Variants of a minibinder against a Phenylobacterium copper-binding protein

The target is a copper-binding protein from an unclassified Phenylobacterium.

Target sequence: MTRLSIAGLTAALMLAAGGAQAHHGWASYSDRESQVSGVVEDASLGQPHGLIRVKTAQGVWNVMLAPPAAIERSGLTLAAIPKGTQVTARGHKRLDGTLEIKTERLVVAGKTFDLYPQRD

Starting minibinder sequence: SMLKLILAALKAQASVLDGQEEDLLIQMAEVEATPPSGKLTAEEKAAKMASLRAQLDVVDAQIREVRRQMREVERMIREEEARQ

Predicted starting complex, target first:
Amino acid sequence: MTRLSIAGLTAALMLAAGGAQAHHGWASYSDRESQVSGVVEDASLGQPHGLIRVKTAQGVWNVMLAPPAAIERSGLTLAAIPKGTQVTARGHKRLDGTLEIKTERLVVAGKTFDLYPQRD
Amino acid sequence: SMLKLILAALKAQASVLDGQEEDLLIQMAEVEATPPSGKLTAEEKAAKMASLRAQLDVVDAQIREVRRQMREVERMIREEEARQ
């Protein structure tokens, strides 16, 4: 217990409000990181969050990206992901079996776009 | 063990903070997309964006710290299990 502060534990208890989970949290997605790789069919980087439709052998996946502020912060632009581009989405797949992944990091042409850098 | 209970508490805190971050990012996108009007002047819009960015910076710092604590507790659990 050499480095864990009591202040950190107290803050955790006081911040356990669940309101944000009702809208856009990670609660509908697996705790386990996985990957989806395929070819871009369509992409948009607008409200409420970015979305890439990615064709795979299993079908077309919804690759959910972050809201625009986080996408801008990552450096990802539409110019990097035209239709036909090979991408790999690293993130958490939806629990209900929908072909959907909430993406922490997008890999395109060997470059990683980090949408949620605080999530490691 | 007590370490596993602490880790579970940290994971719960991280989940709440992740939701707060996402909500702030969405609010920022909504404010950015709303043109100034009588209901929200350009000055009020700029102030709201600055306030949301400040809140986002705080939440992101809290996420980084909680995840640092999670890694430390995970290391301690691995060390404890290696001794057994």

All structures and effects on binding described here are computed rather than measured, so any of them may be mistaken.

The first variant carries p.Ile63Met in the binder's second helix, and the modelled interface deteriorates sharply. Ile63 rests against the target's Gln118, whereas with methionine the binder cannot be placed reliably. The compact, branched side chain probably fits better than a long, flexible one. The starting design remains the baseline.

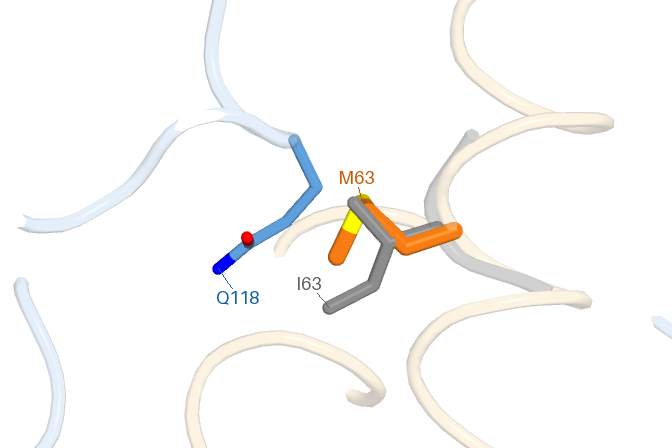
p.Ile63Met beside target Gln118, with the old side chain in gray, the new one in orange and the target in blue. Dashes in these pictures mark polar contacts in a single prediction; the text follows the consensus of the predictions, so the two can differ.

With p.Ala29Ser, in the first helix, the modelled interface improves greatly. Alanine only touches the target's Pro68. Serine keeps that contact and hydrogen-bonds to the backbone of target Ala69, while its own backbone bonds to target Gln47. A hydroxyl adds a polar partner with very little bulk, which likely explains the gain. This variant becomes the baseline.

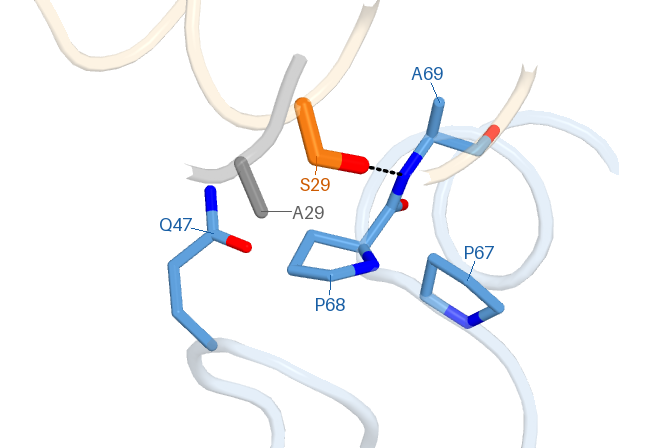
p.Ala29Ser with target Gln47, Pro67, Pro68 and Ala69.

The mutation p.Asp18Glu, in the first helix, leaves the modelled interface about the same. Both acids form a salt bridge with the target's Arg119, although glutamate leans on that arginine where aspartate leans on target Trp26. Keeping the charge seems to be enough. The baseline retains Asp18.

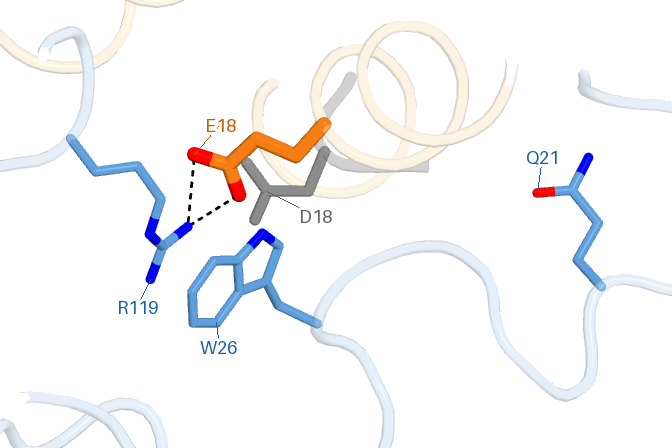
p.Asp18Glu with target Gln21, Trp26 and Arg119.

In the second helix, p.Asp60Leu makes the modelled interface deteriorate severely. Asp60 pairs with the target's Arg73 and lies against its Gln118, while leucine, which has no charge, only grazes them. Binder Glu21 also loses its hold on Gln118, and binder Arg53 ends up near the similarly charged Arg73. The loss of polar partners is a plausible cause, and Asp60 stays.

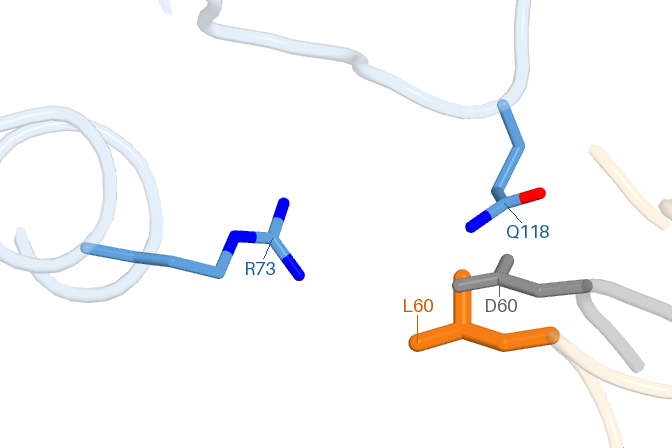
p.Asp60Leu with target Arg73 and Gln118.

Next is p.Glu22Ile in the first helix, and the modelled interface deteriorates greatly. Glu22 makes a salt bridge to the target's Lys102, hydrogen-bonds to its Tyr116 and sits against its His24 and Pro67. Isoleucine can supply neither polar interaction, which may be why no dependable arrangement of the complex emerges. The baseline is unchanged.

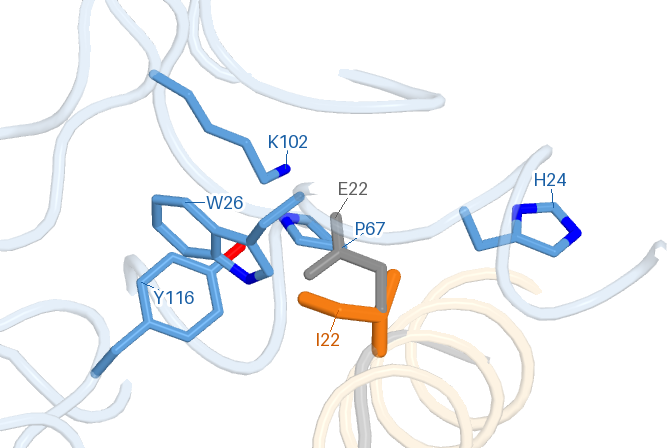
p.Glu22Ile with target His24, Trp26, Pro67, Lys102 and Tyr116.

The second-helix mutation p.Leu56Trp causes a large deterioration of the modelled interface. Leu56 only brushes the target's Arg73, yet the tryptophan variant has no reliable placement. The bulky ring may crowd its neighbours, though the contacts do not establish this. Leucine is kept.

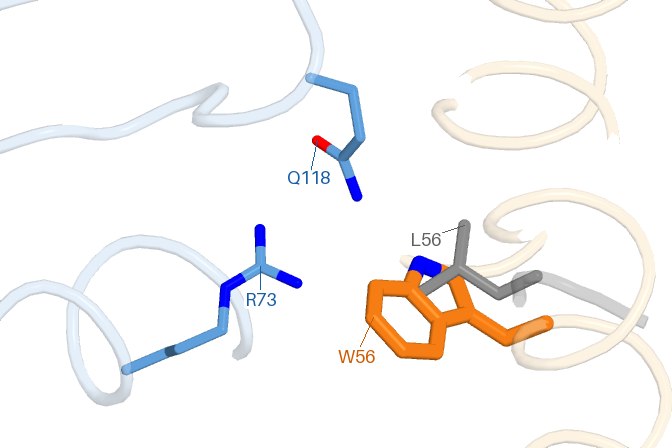
p.Leu56Trp with target Arg73 and Gln118.

When the first helix takes p.Ile26Ala, the modelled interface deteriorates. Ile26 covers the target's His24 and Pro67, but alanine hardly reaches the proline. Binder Glu22 also slips off Pro67 and settles against target Tyr116. This patch appears to need more hydrophobic surface than a methyl group offers, and Ile26 stays.

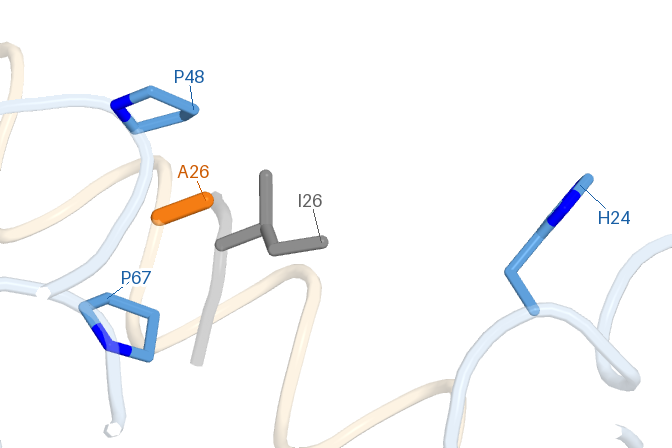
p.Ile26Ala with target His24, Pro48 and Pro67.

With p.Asp60Ile, the modelled interface deteriorates. Isoleucine maintains contact with the target's Gln118, perhaps the reason it costs less than leucine, but it too gives up the salt bridge to target Arg73. Both variants suggest that a hydrocarbon is a poor substitute for the acid here. The baseline keeps aspartate.

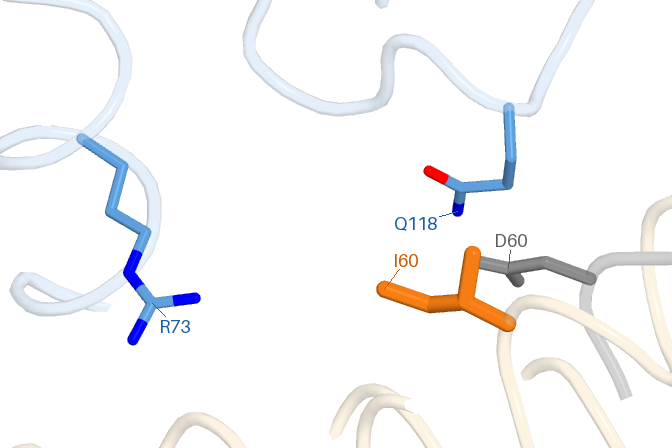
p.Asp60Ile with target Arg73 and Gln118.

The variant p.Glu22Arg shows a steep deterioration of the modelled interface and is set aside. A positive side chain replaces the acid that pairs with the target's Lys102, and the binder's position becomes uncertain. Repulsion may contribute, but since neutral isoleucine also fares badly, the missing carboxylate is the simpler explanation.

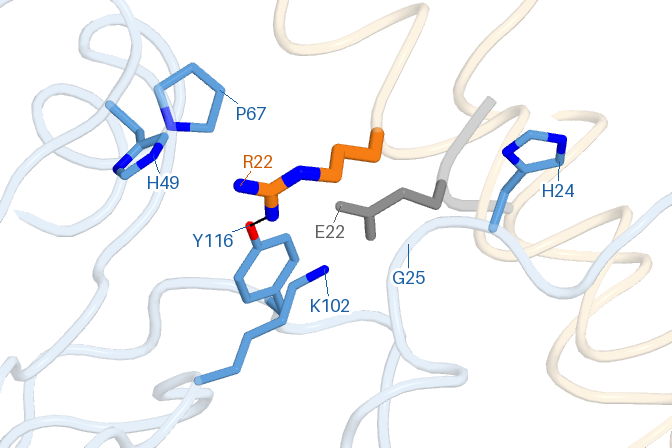
p.Glu22Arg with target His24, Pro67, Lys102 and Tyr116.

Near the end of the first helix, p.Glu32Met improves the modelled interface. Glu32 has no lasting partner, whereas methionine lies against the target's Ala69 and Glu72. The added packing, and possibly the removal of an acid near Glu72, seems to outweigh two losses: the backbone bond from binder Ser29 to target Gln47 and the salt bridge from binder Arg67 to target Asp120. Met32 joins Ser29 in the baseline.

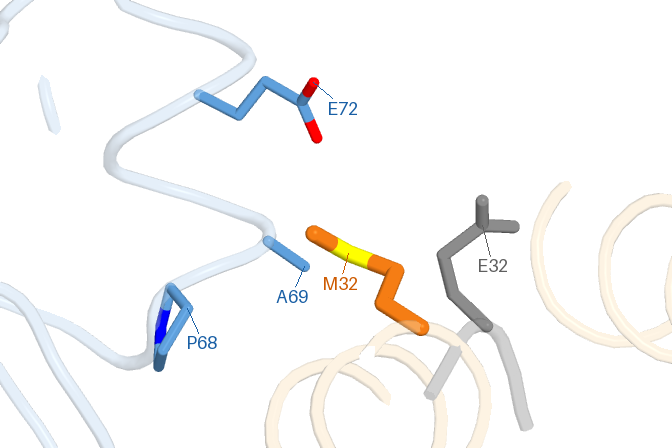
p.Glu32Met with target Pro68, Ala69 and Glu72.

After p.Glu30Val, in the first helix, the modelled interface is essentially unchanged. Either side chain merely skims the target's Gln47. The backbone bond from binder Ser29 to Gln47 returns without evident benefit, and the mutation is not carried forward.

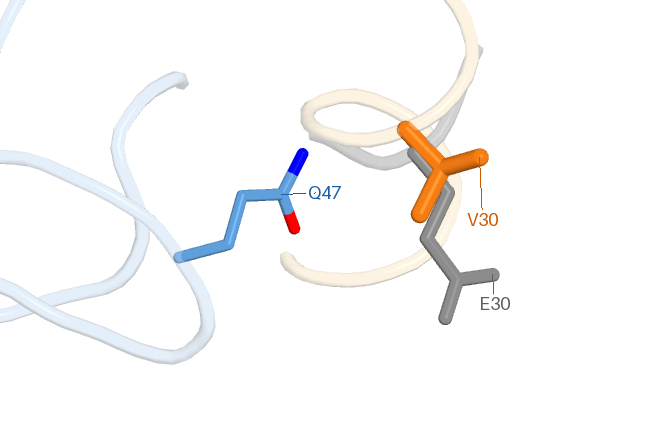
p.Glu30Val with target Gln47.

One helical turn along, p.Ala33Ser makes no appreciable difference to the modelled interface. Serine turns a glancing contact with the target's Gln47 into a hydrogen bond, while binder Arg53 comes near target Arg73. The new bond may do little more than replace one to water. Ala33 remains.

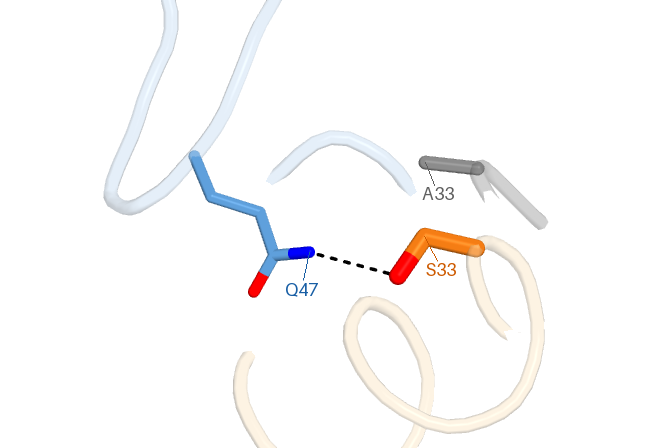
p.Ala33Ser with target Gln47.

With p.Ser29Asn, the modelled interface deteriorates sharply. Asparagine still touches the target's Pro68 and bonds to its Gln47, but the hydrogen bond to the backbone of target Ala69 is gone. The binder shifts, and its Ile26 leaves target Pro67. The larger amide apparently cannot sit where the hydroxyl does, so serine is retained.

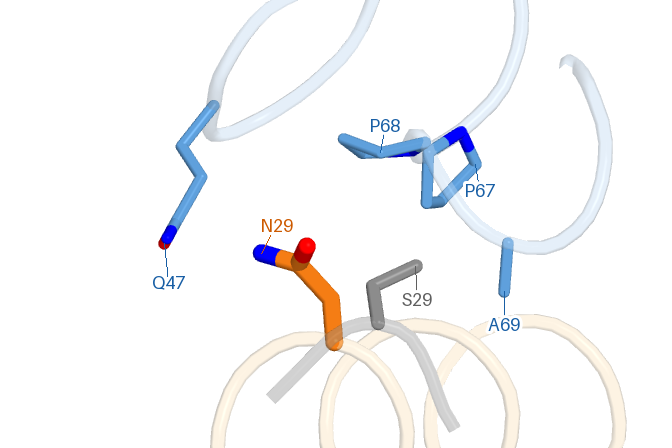
p.Ser29Asn with target Gln47, Pro67, Pro68 and Ala69.

The first-helix mutation p.Glu21Asn improves the modelled interface. Glu21 lies against the target's Tyr116 and Gln118 and hydrogen-bonds to the latter, while asparagine scarcely meets either. These local contacts do not explain the gain, although the restored salt bridge between binder Arg67 and target Asp120 may contribute. The baseline now carries Asn21, Ser29 and Met32.

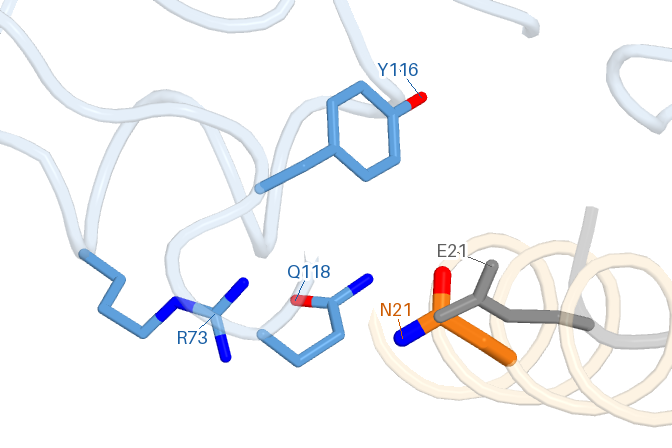
p.Glu21Asn with target Arg73, Tyr116 and Gln118.

Introducing p.Ser29Ile makes the modelled interface deteriorate greatly. Isoleucine has no hydroxyl to offer the backbone of the target's Ala69, and the variant finds no trustworthy position on the target. Together with asparagine, it suggests that there is little room beside target Pro68. Ser29 stays.

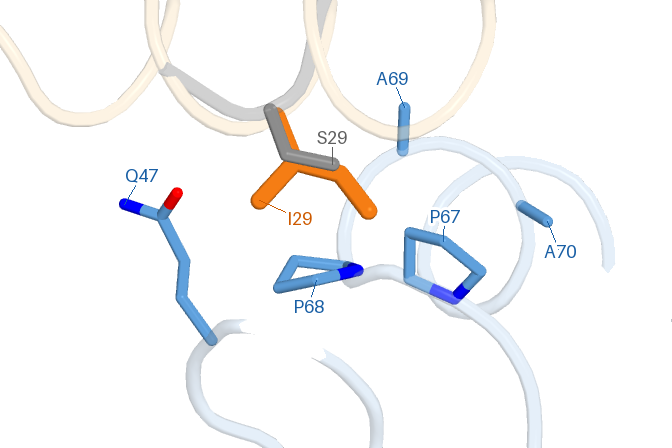
p.Ser29Ile with target Gln47, Pro67, Pro68, Ala69 and Ala70.

Under p.Asn21Asp, the modelled interface holds steady. Aspartate regains a hydrogen bond to the target's Gln118, and binder Gln13 meets target Ala12. Since this acid does about as well as the amide, glutamate's drawback is more likely its length than its charge. The baseline keeps Asn21.

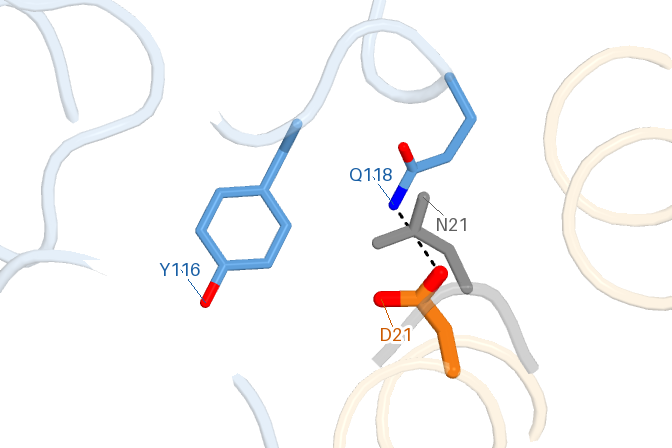
p.Asn21Asp with target Tyr116 and Gln118.

Applied to the baseline that now contains Asn21, p.Glu30Val leaves the modelled interface much as it is. As before, both residues only graze the target's Gln47, and binder Ser29 recovers its backbone bond to that glutamine. That bond thus seems to count for little, and Glu30 remains.

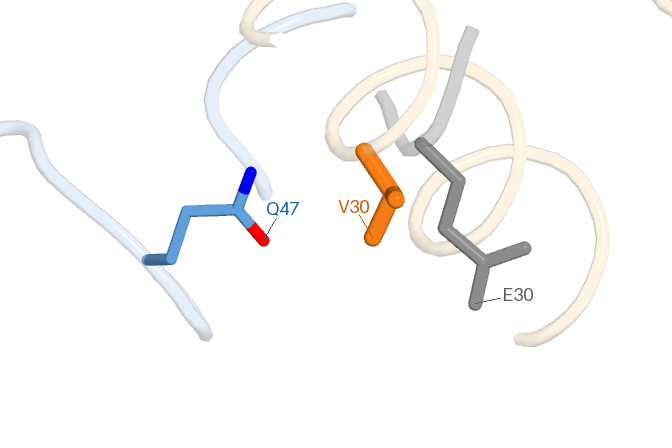
p.Glu30Val beside target Gln47.

At the start of the first helix, p.Met2Glu has no clear effect on the modelled interface. Neither residue has a steady target partner, which probably explains the tolerance, although binder Glu22 loses its contact with target His24. The mutation is not kept.

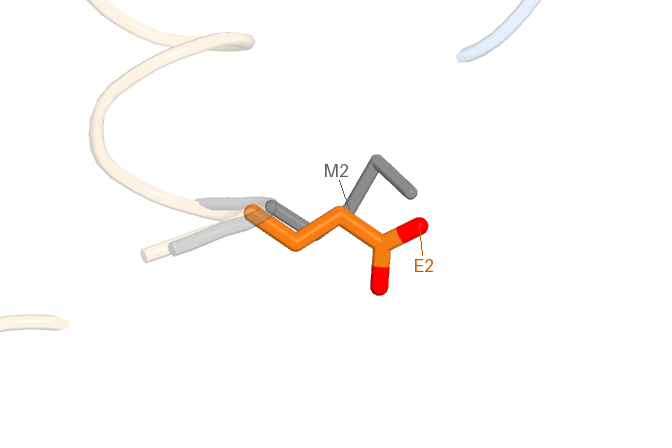
p.Met2Glu, with no target residue close enough to be drawn.

With p.Gln69Phe in the second helix, the modelled interface stays about level. The ring rests on the target's Leu4, which glutamine hardly reaches, but extra hydrophobic contact at this spot appears to add little. The baseline retains Gln69.

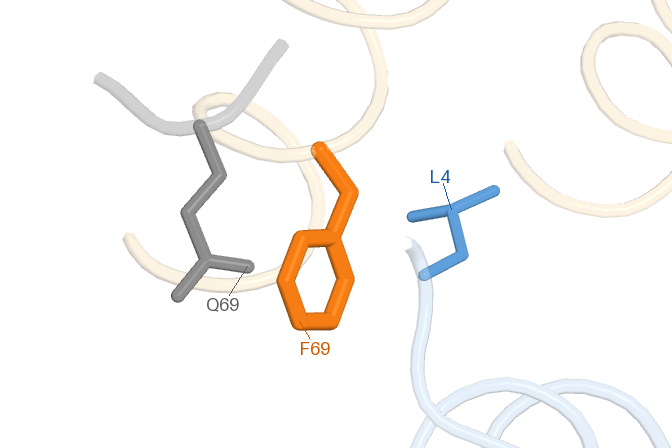
p.Gln69Phe with target Leu4.

The best design overall combines p.Glu21Asn, p.Ala29Ser and p.Glu32Met. Its modelled interface is greatly improved over the start and is predicted with confidence.

Final minibinder sequence: SMLKLILAALKAQASVLDGQNEDLLIQMSEVMATPPSGKLTAEEKAAKMASLRAQLDVVDAQIREVRRQMREVERMIREEEARQ

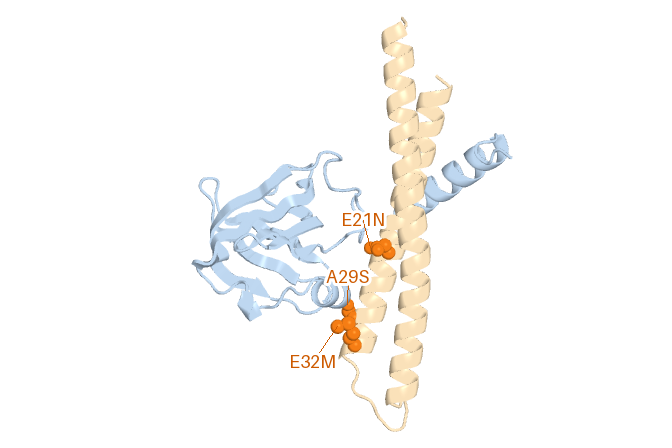
The final complex, with the target in pale blue, the binder in pale orange and the side chains that differ from the start as orange spheres.

The predictions favor a binder whose first helix fits closely along the target's stretch from Pro67 to Glu72. That means a substantial hydrophobic side chain at binder position 26 against target Pro67, a small hydrogen-bonding serine at 29 for the backbone of target Ala69, and methionine at 32 over target Ala69 and Glu72.

They also favor complementary charges, with binder Glu22 facing target Lys102 and Tyr116, and either acid at binder position 18 facing target Arg119. Binder Arg67 and Arg71 pair with target Asp120, though no variant tests them. Around the target's Gln118, the preferred binder residues are Ile63, a short asparagine or aspartate at 21, and Asp60, even though its salt bridge to target Arg73 is absent from the final model.

The changes predicted to hurt are larger side chains at binder position 29, loss of the acid at 22 or 60, alanine at 26, methionine at 63 and tryptophan at 56. The mutations tried at binder positions 2, 30, 33 and 69 are tolerated but bring no predicted gain, even when they add a contact.